A nanobody against a TfoX N-terminal domain protein

Our target was a TfoX N-terminal domain-containing protein from Hyphomicrobiales, with this sequence: MDAEAIRDVFQAFGSVGIRRMFGGQGIYRDGVMFALESDGALYLKADDETVDRFRDRGSQPFSYRTKDGRTTIMSYWLIPESALDDPEDAADLACAALGAALRSKASGMKKAKKPLSTRRPRKSVSEPAL

The site was an acidic, largely helical surface, formed by the start of the chain and a later stretch.

We began with this nanobody: EVQLVESGGGLVKPGGSLRLSCAASGFTVSVGRLAWFRQAPGKEREFVSKITYSGSTEYADSVKGRFTISRDNAKNSLYLQMNSLRAEDTAVYYCARLGRRRGIPYIIWGQGTLVTVSS

A model of the two together, with the target as the first chain:
Amino acid sequence: MDAEAIRDVFQAFGSVGIRRMFGGQGIYRDGVMFALESDGALYLKADDETVDRFRDRGSQPFSYRTKDGRTTIMSYWLIPESALDDPEDAADLACAALGAALRSKASGMKKAKKPLSTRRPRKSVSEPAL
Amino acid sequence: EVQLVESGGGLVKPGGSLRLSCAASGFTVSVGRLAWFRQAPGKEREFVSKITYSGSTEYADSVKGRFTISRDNAKNSLYLQMNSLRAEDTAVYYCARLGRRRGIPYIIWGQGTLVTVSS
């Protein structure tokens, strides 16, 4: 899927950045990757707050095989086919994907402050987080 | 603005062939669902053929084996190759984009091109 087709799908969402990646393309809003393209398919970032919207529409997560033979499943889910020709639906999904990407980036910043092996993040008890 | 402009219509004898073209603007044909419809005088507009985002094709039973839908992503265009034409194929042929707005189906129509099949 070329860059012009990707911009067309997201026309109601607005401006997106597209960067080539090994095996596909990364799709960005304001420097935050919220989608990827691989082998002509679009995948949108999802998390626990948003993933049911994709499952309920028959979507599946993006996966690939690592060098050690393990299958890695990424938190990017196939865009429903009906959204490809519904610009407002695609925009709503892209907004949800950007939200999931921002929440993931915030969590990554917290993890980067702690050594991995010996500490668990404490959950806030006052409000469910992201 | 989405626009569709058909061309290639004309007069052809029974058994002949004709190729219709549809130039698209305001969207990319590679991600669209695109179709041909036709309307004979005094009849309702009827489905002829469609092509989906994945390249899957569908044909009305009356045209299967005679008509072929295709697209050219580089030219942003849709085509209908019509072979073994018959008098009952006489109609105005419309290029169409099949879309949705907030889940509600809609169709964007071209202006149409007349095909007349006559001796």

Nothing went through an assay: the structures and all effects on binding were computed predictions. Numbering runs sequentially along each chain, without an antibody scheme. Swaps always belong to the binder and the residues they touch to the target. Each mutant was made from the best design so far, which I'll call the reference.

1. We started with V31L/R100Y/R101N. In CDR1, Val31 rested on target Ala5, Asp8 and Val9. In CDR3, Arg100 bonded backbone to backbone with Asp85 and touched Asp86, while Arg101 formed a salt bridge with Glu88. The swaps were predicted to weaken binding. No reliable pose emerged, but removing positive charge opposite an acidic surface was a plausible cost.

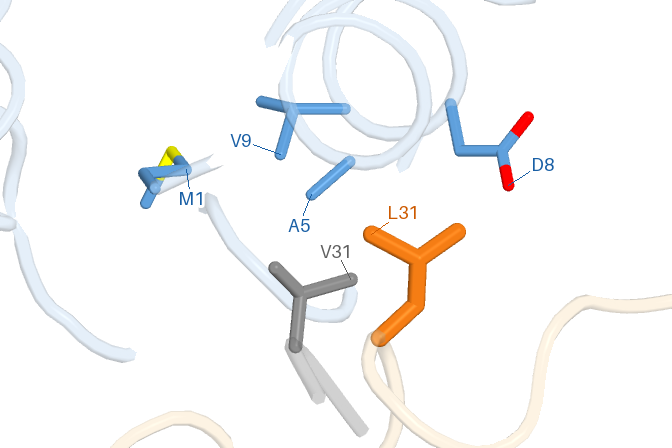
V31L is shown with the old side chain gray, the new one orange, and target Met1, Ala5, Asp8 and Val9 blue. In every panel, a dashed line is a polar contact in that particular model; a bond that most other predictions lack is treated as absent in the text.

2. Next came T28S/E58T. Thr28 touched target Ala5 and Asp8, hydrogen-bonding to the latter; Glu58, in CDR2, had no steady partner. Between reference and mutant, neither was the better predicted binder, so the reference stayed. Ser28 kept Ala5 and its backbone bond to Asp8, suggesting that threonine's side-chain bond added little.

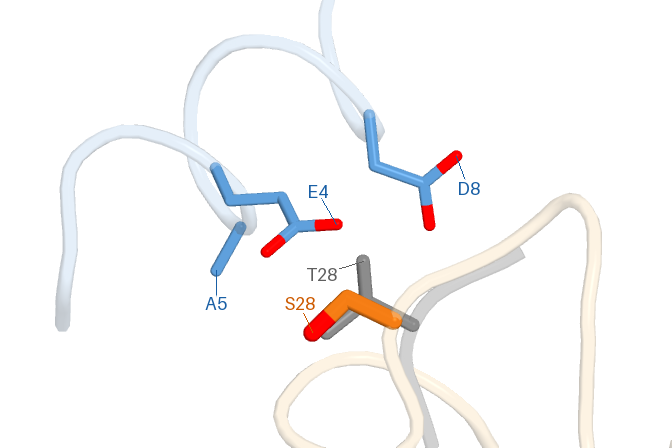
T28S is shown beside target Glu4, Ala5 and Asp8.

3. Now consider Y53R/G99R/R100L/R102Y. Tyr53, in CDR2, lay against target Leu84, Gly99 grazed Asp85, and Arg100 held Asp85 and Asp86. Arg102 touched Glu88 and bonded through its backbone to Asp86. This mutant was predicted to stick better than the reference, and replaced it. Arg53 kept Leu84 and added salt bridges to Glu81 and Asp85, Arg99 reached Pro87, Leu100 preserved the old contacts, and Tyr102 added packing and a hydrogen bond with Asp92. Target Asp8 traded binder Thr28 for a salt bridge with Arg97. Net charge was unchanged, so better placement of charge probably helped, though no single swap could be credited.

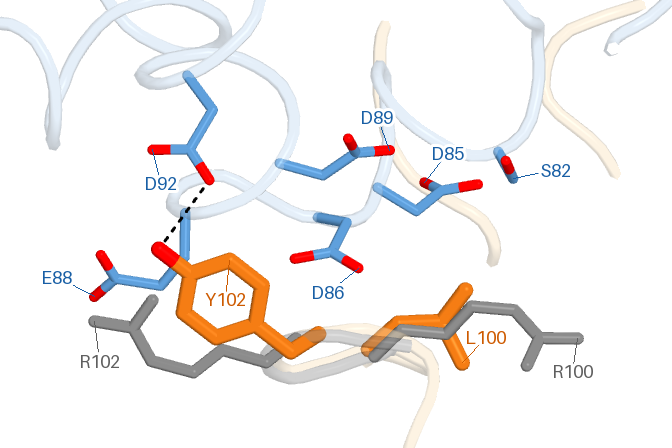
R102Y/R100L is shown with target Ser82, Asp85, Asp86, Glu88, Asp89 and Asp92.

4. T28S/V31I took us back to CDR1, where Thr28 now only brushed target Glu4 and Ala5, and Val31 sat on Ala5 and Asp8. The pair improved predicted binding and was carried forward. Ser28 settled against Ala5, and Ile31 against Ala5 and Val9. Binder Leu100 gained packing with Asp85, while Arg101 lost its bridge to Glu88. Isoleucine's extra carbon may have suited this small nonpolar patch.

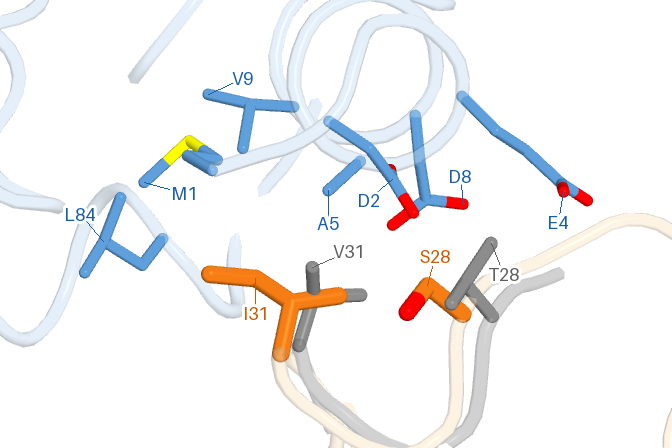
V31I/T28S is shown with target residues including Ala5, Asp8 and Val9.

5. Before F27A/R53A/L100R, Phe27 skimmed target Glu4 and Asp8, Arg53 bridged Glu81 and Asp85, and Leu100 lay on Asp85 and Asp86. Of the two designs, the reference was by far the better predicted binder. Ala53 had no steady contact, Arg100 kept the backbone bond but lost packing with Asp85, and Ala27 remained peripheral. Losing Arg53's bridges probably hurt, even though binder Arg33 picked up one to Asp85.

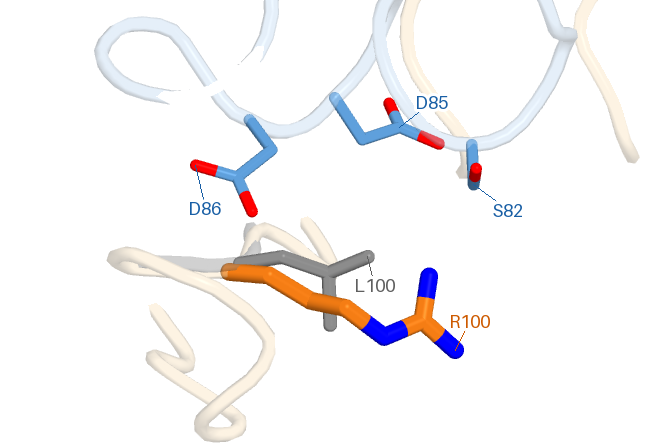
L100R is shown beside target Ser82, Asp85 and Asp86.

6. I31E/R97K/L100D changed Ile31 on target Ala5 and Val9, Arg97 at its bridge to Asp8, and Leu100 on Asp85 and Asp86. The binder bearing these swaps was predicted to stick far worse than the reference. It could not be placed with confidence, but I'd suspect repulsion between the new carboxylates and the target's own.

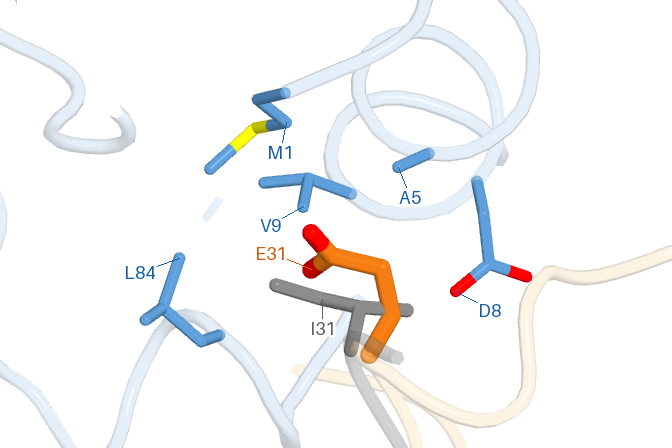
I31E is laid onto the reference's pose, near target Met1, Ala5, Asp8, Val9 and Leu84.

7. Then came S28R/I31Y/R33Y/R53V. Ser28 touched target Ala5, Ile31 touched Ala5 and Val9, Arg33 leaned on Asp85, and Arg53 bridged Glu81 and Asp85. The swaps made predicted binding far worse. Arg28 paired with Asp2, and Tyr31 reached Met1 and the backbone of Gly40, but Tyr33 and Val53 held nothing steadily. The new contacts apparently could not replace the arginines facing Asp85.

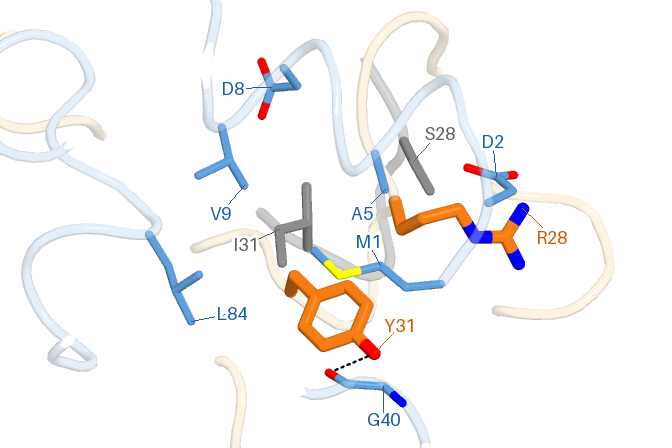
I31Y/S28R is shown with target residues including Met1, Asp2, Ala5 and Gly40.

8. R53F/L100R replaced the arginine spanning target Glu81, Leu84 and Asp85, and the leucine on Asp85 and Asp86. The better predicted binder was the reference, by a wide margin. Phe53 touched Glu81 and Leu84 but could not pair with a charge. Binder Arg100 and Arg33 both bridged to Asp85, which suggested that salt bridges from different positions were not interchangeable.

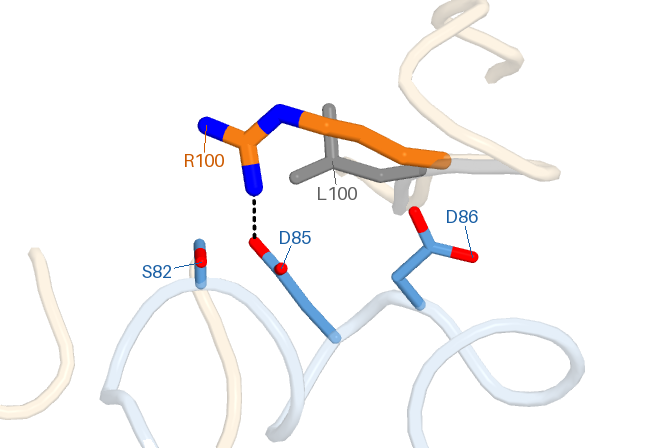
L100R is shown against target Ser82, Asp85 and Asp86.

9. G32A/T52G/I104T changed a residue in each CDR, none in steady contact with the target. This mutant was predicted to stick better than the reference, and took its place. The new residues had no steady contacts either, yet binder Ser30 gained a hydrogen bond to Asp2, Ile31 reached Met1, and Leu100 reached Ser82. The loops may have settled differently; direct contacts did not explain the gain.

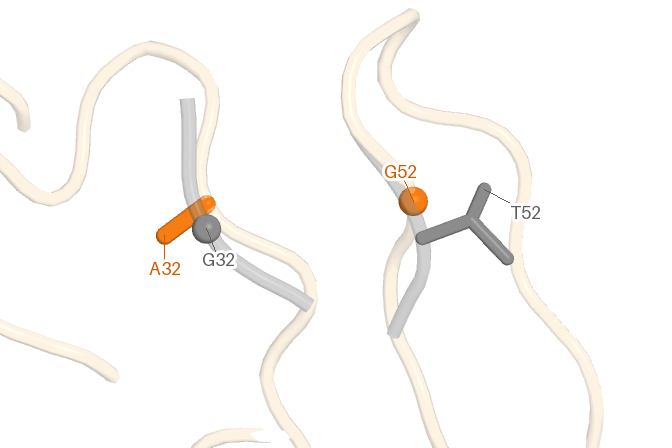
G32A/T52G is shown with no target residue close enough to be drawn.

10. L100F/G103H altered CDR3, where Leu100 fitted against target Ser82, Asp85 and Asp86, and the backbone of Gly103 bonded to Asp86. The pair sharply weakened predicted binding. The backbone bonds survived and His103 touched Asp89, but Phe100 lost packing with Ser82 and Asp85, as did binder Tyr102 with Asp92. The added rings may have spoiled a close fit.

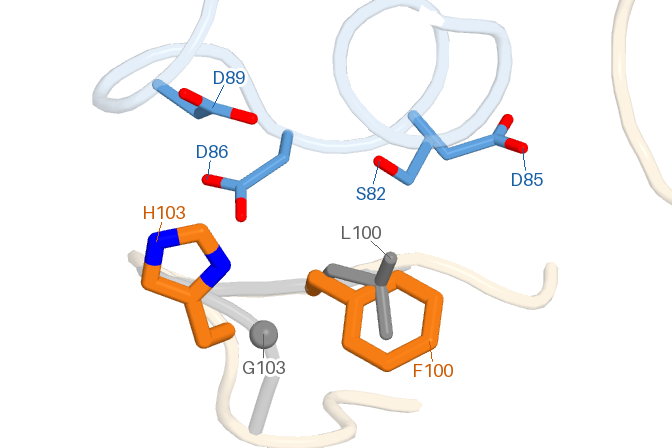
L100F/G103H is shown with target Ser82, Asp85, Asp86 and Asp89.

11. Take R53F/L100R/Y102R next. Arg53 and Leu100 met at target Asp85, while Tyr102 lay along Glu88, Asp89 and Asp92, hydrogen-bonding to the last. Of mutant and reference, the reference was much the better modelled binder. Phe53 offered only packing, Arg100 lost Ser82, and Arg102 kept just Glu88 and the backbone bond to Asp86. Extra positive charge seemed a poor substitute for fit.

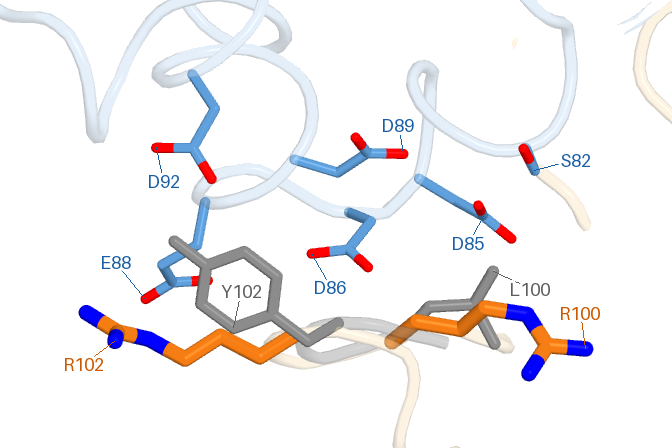
Y102R/L100R is shown with target Ser82, Asp85, Asp86, Glu88, Asp89 and Asp92.

12. Before F27I/S28G/R53Y/Y102L, Phe27 grazed target Glu4 and Asp8, and Ser28 bonded to Asp2 while touching Glu4 and Ala5. Arg53 held its bridges, and Tyr102 its bond to Asp92. The mutant was expected to stick far worse than the reference. Ile27 stayed marginal, Gly28 bonded to Asp8, and Tyr53 bonded to the backbone of Gly40, while Leu102 lost Asp89 and Asp92. The missing polar contacts likely outweighed the new ones.

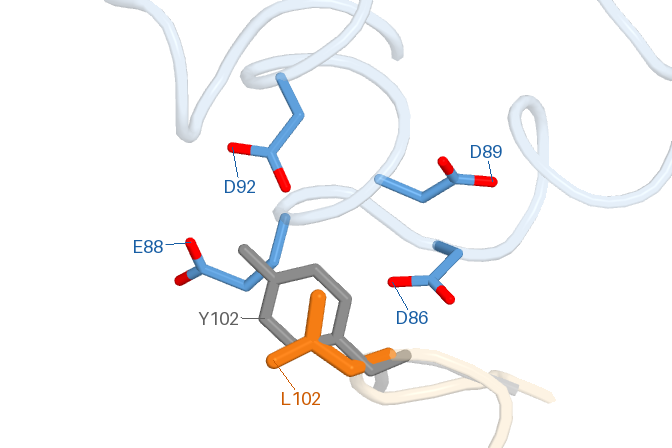
Y102L is shown beside target Asp86, Glu88, Asp89 and Asp92.

13. R33Y/L100D changed Arg33, which rested on target Asp85, and Leu100, which covered Ser82, Asp85 and Asp86. Together the swaps made computed binding far worse. There was no trustworthy pose to inspect, but removing a positive charge and placing a negative one beside these aspartates probably caused repulsion.

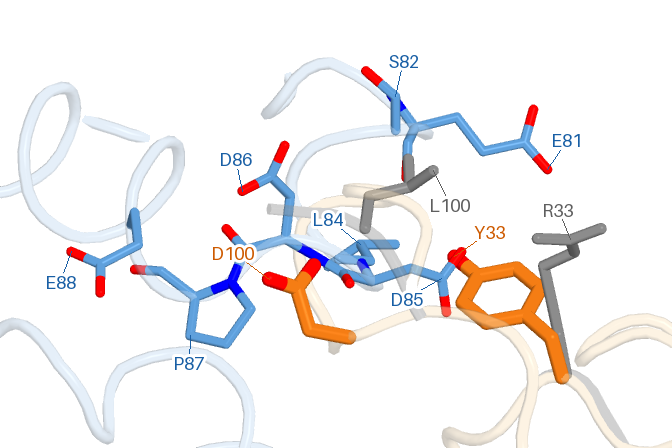
L100D/R33Y is laid onto the reference's pose, near target residues including Ser82, Asp85 and Asp86.

14. I31V/R53Y restored two starting residues. Ile31 had been touching target Met1 and Ala5, and Arg53 bridging Glu81 and Asp85. Of the two designs, the predictions strongly favored the reference. Val31 kept the same partners, whereas Tyr53 lay on Glu81 and Leu84 without salt bridges. That pointed toward position 53, although binder Ser30 also lost its bond to Asp2.

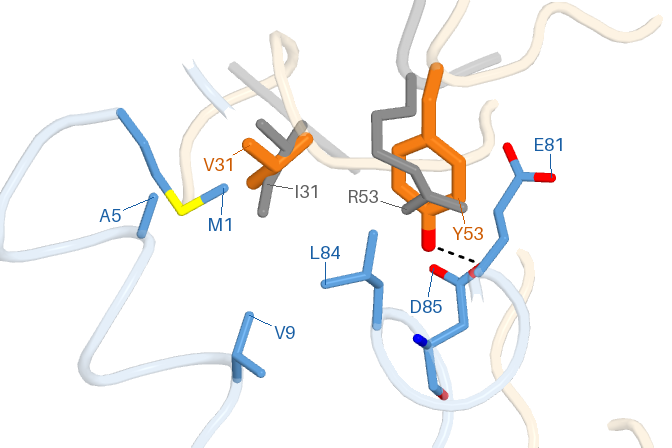
R53Y/I31V is shown with target Met1, Ala5, Val9, Glu81, Leu84 and Asp85.

15. Then we had G26K/S28K/R33K/R53N. Gly26 skimmed target Glu4, Ser28 bonded to Asp2, Arg33 touched Asp85, and Arg53 bridged Glu81 and Asp85. This binder was predicted to stick worse than the reference. Lys26 found no steady partner, Lys28 bridged to Glu4, Lys33 bridged to Asp85, and Asn53 hydrogen-bonded to Asp85. These contacts may have partly offset the loss of Arg53.

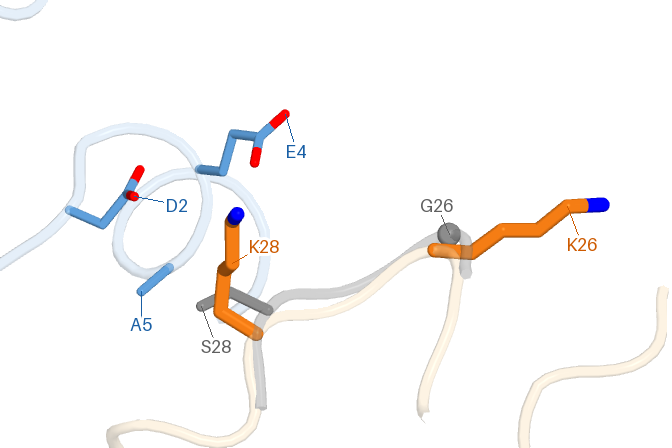
S28K/G26K is shown beside target Asp2, Glu4 and Ala5.

16. L98N/G103S changed Leu98, which scarcely reached target Asp85, and Gly103, whose backbone bonded to Asp86. The swaps lowered predicted affinity. Both new residues kept those contacts, while binder Tyr102 lost Asp89 and Arg33 gained a bridge to Asp85. The contacts explained little; perhaps the loop's shape depended on a nonpolar leucine or a flexible glycine.

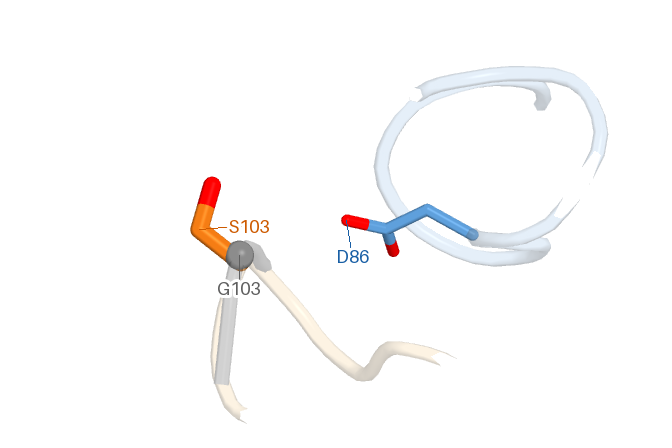
G103S is shown beside target Asp86.

17. Before R53Y/T57I/L100R/Y102R, Arg53 bridged target Glu81 and Asp85, Thr57 had no steady contact, Leu100 covered Ser82, Asp85 and Asp86, and Tyr102 bonded to Asp92. Between this mutant and the reference, the better predicted binder was the reference. The pose shifted, with Tyr53 on Glu81 and Leu84, Ile57 still free, Arg100 off Ser82, and Arg102 bridging to Glu88. That bridge apparently did not repay the lost contacts.

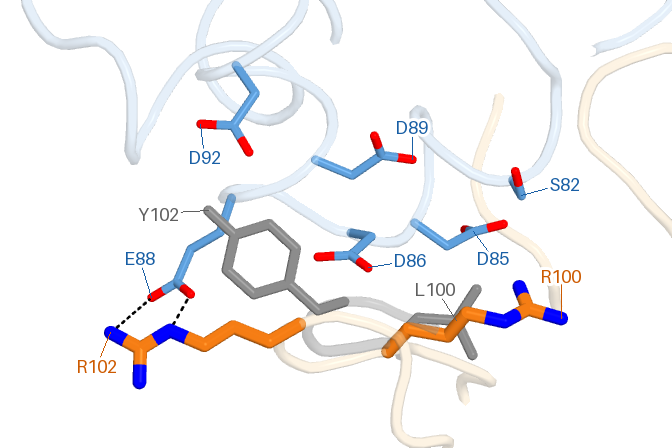
L100R/Y102R is shown with target Ser82, Asp85, Asp86, Glu88, Asp89 and Asp92.

18. I31V/R99G/L100R/Y102R changed Ile31 on target Met1 and Ala5, Arg99 on Pro87, Leu100 around Asp85, and Tyr102 along Glu88, Asp89 and Asp92. The resulting binder was predicted to stick far worse than the reference. Val31 lost Met1, Gly99 lost Pro87, and Arg100 lost Ser82, though Arg102 bridged to Asp92. Even the unchanged binder Arg53 lost its bridge to Glu81, suggesting that the surrounding packing helped position it.

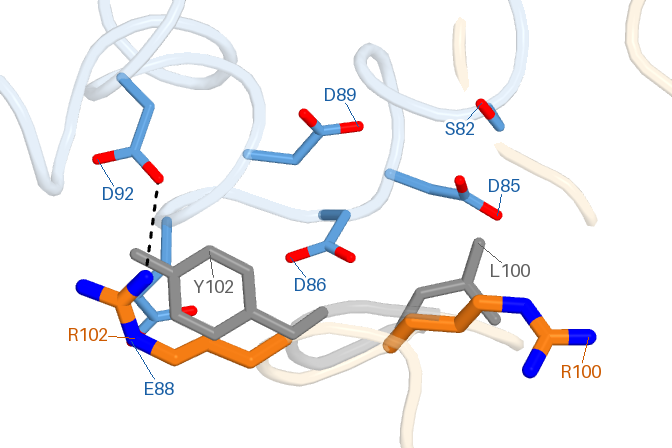
Y102R/L100R is shown against target Ser82, Asp85, Asp86, Glu88, Asp89 and Asp92.

The best design overall was mutant 9, which accumulated T28S/V31I/G32A/T52G/Y53R/G99R/R100L/R102Y/I104T. Its interface was modelled with confidence, and it was predicted to bind far better than the start.

Its sequence was: EVQLVESGGGLVKPGGSLRLSCAASGFSVSIARLAWFRQAPGKEREFVSKIGRSGSTEYADSVKGRFTISRDNAKNSLYLQMNSLRAEDTAVYYCARLRLRYGTPYIIWGQGTLVTVSS

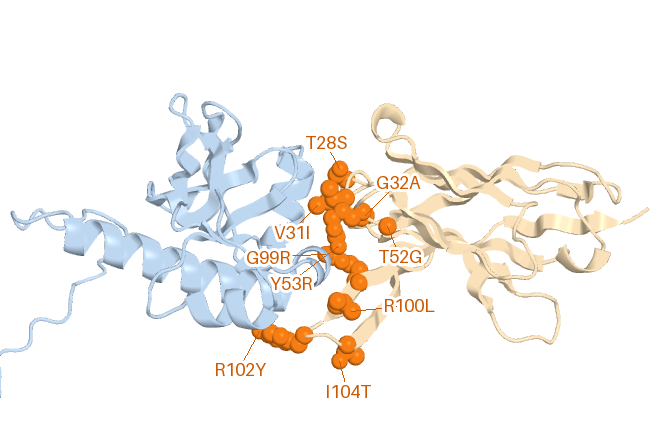
The whole final complex is shown with the target pale blue, the binder pale orange, and side chains that differ from the start as orange spheres.

So what did this target want? The predictions favored positive charge in particular places: binder Arg53 bridging target Glu81 and Asp85, Arg33 beside Asp85, and Arg97 paired with Asp8. Every mutant that gave up Arg53 fared worse, although no swap anywhere was tested alone.

In CDR3, they favored close fit, with Arg99 against target Pro87, leucine at 100 against Ser82, Asp85 and Asp86, and tyrosine at 102 offering both packing and a hydrogen bond to Asp92. The backbone of Leu100, Tyr102 and Gly103 fastened the loop to target Asp85 and Asp86. In CDR1, they favored small polar serines at 28 and 30 for target Asp2, and nonpolar isoleucine at 31 for Met1 and Ala5. Binder Ala32, Gly52 and Thr104 helped as a group, probably indirectly.

The predictions argued against acidic side chains at binder positions 31 and 100, neutral ones at 53, rings at 100, and anything larger than glycine at 103. And acidic as the site was, they preferred the designs with leucine at 100 and tyrosine at 102 to those with arginine there.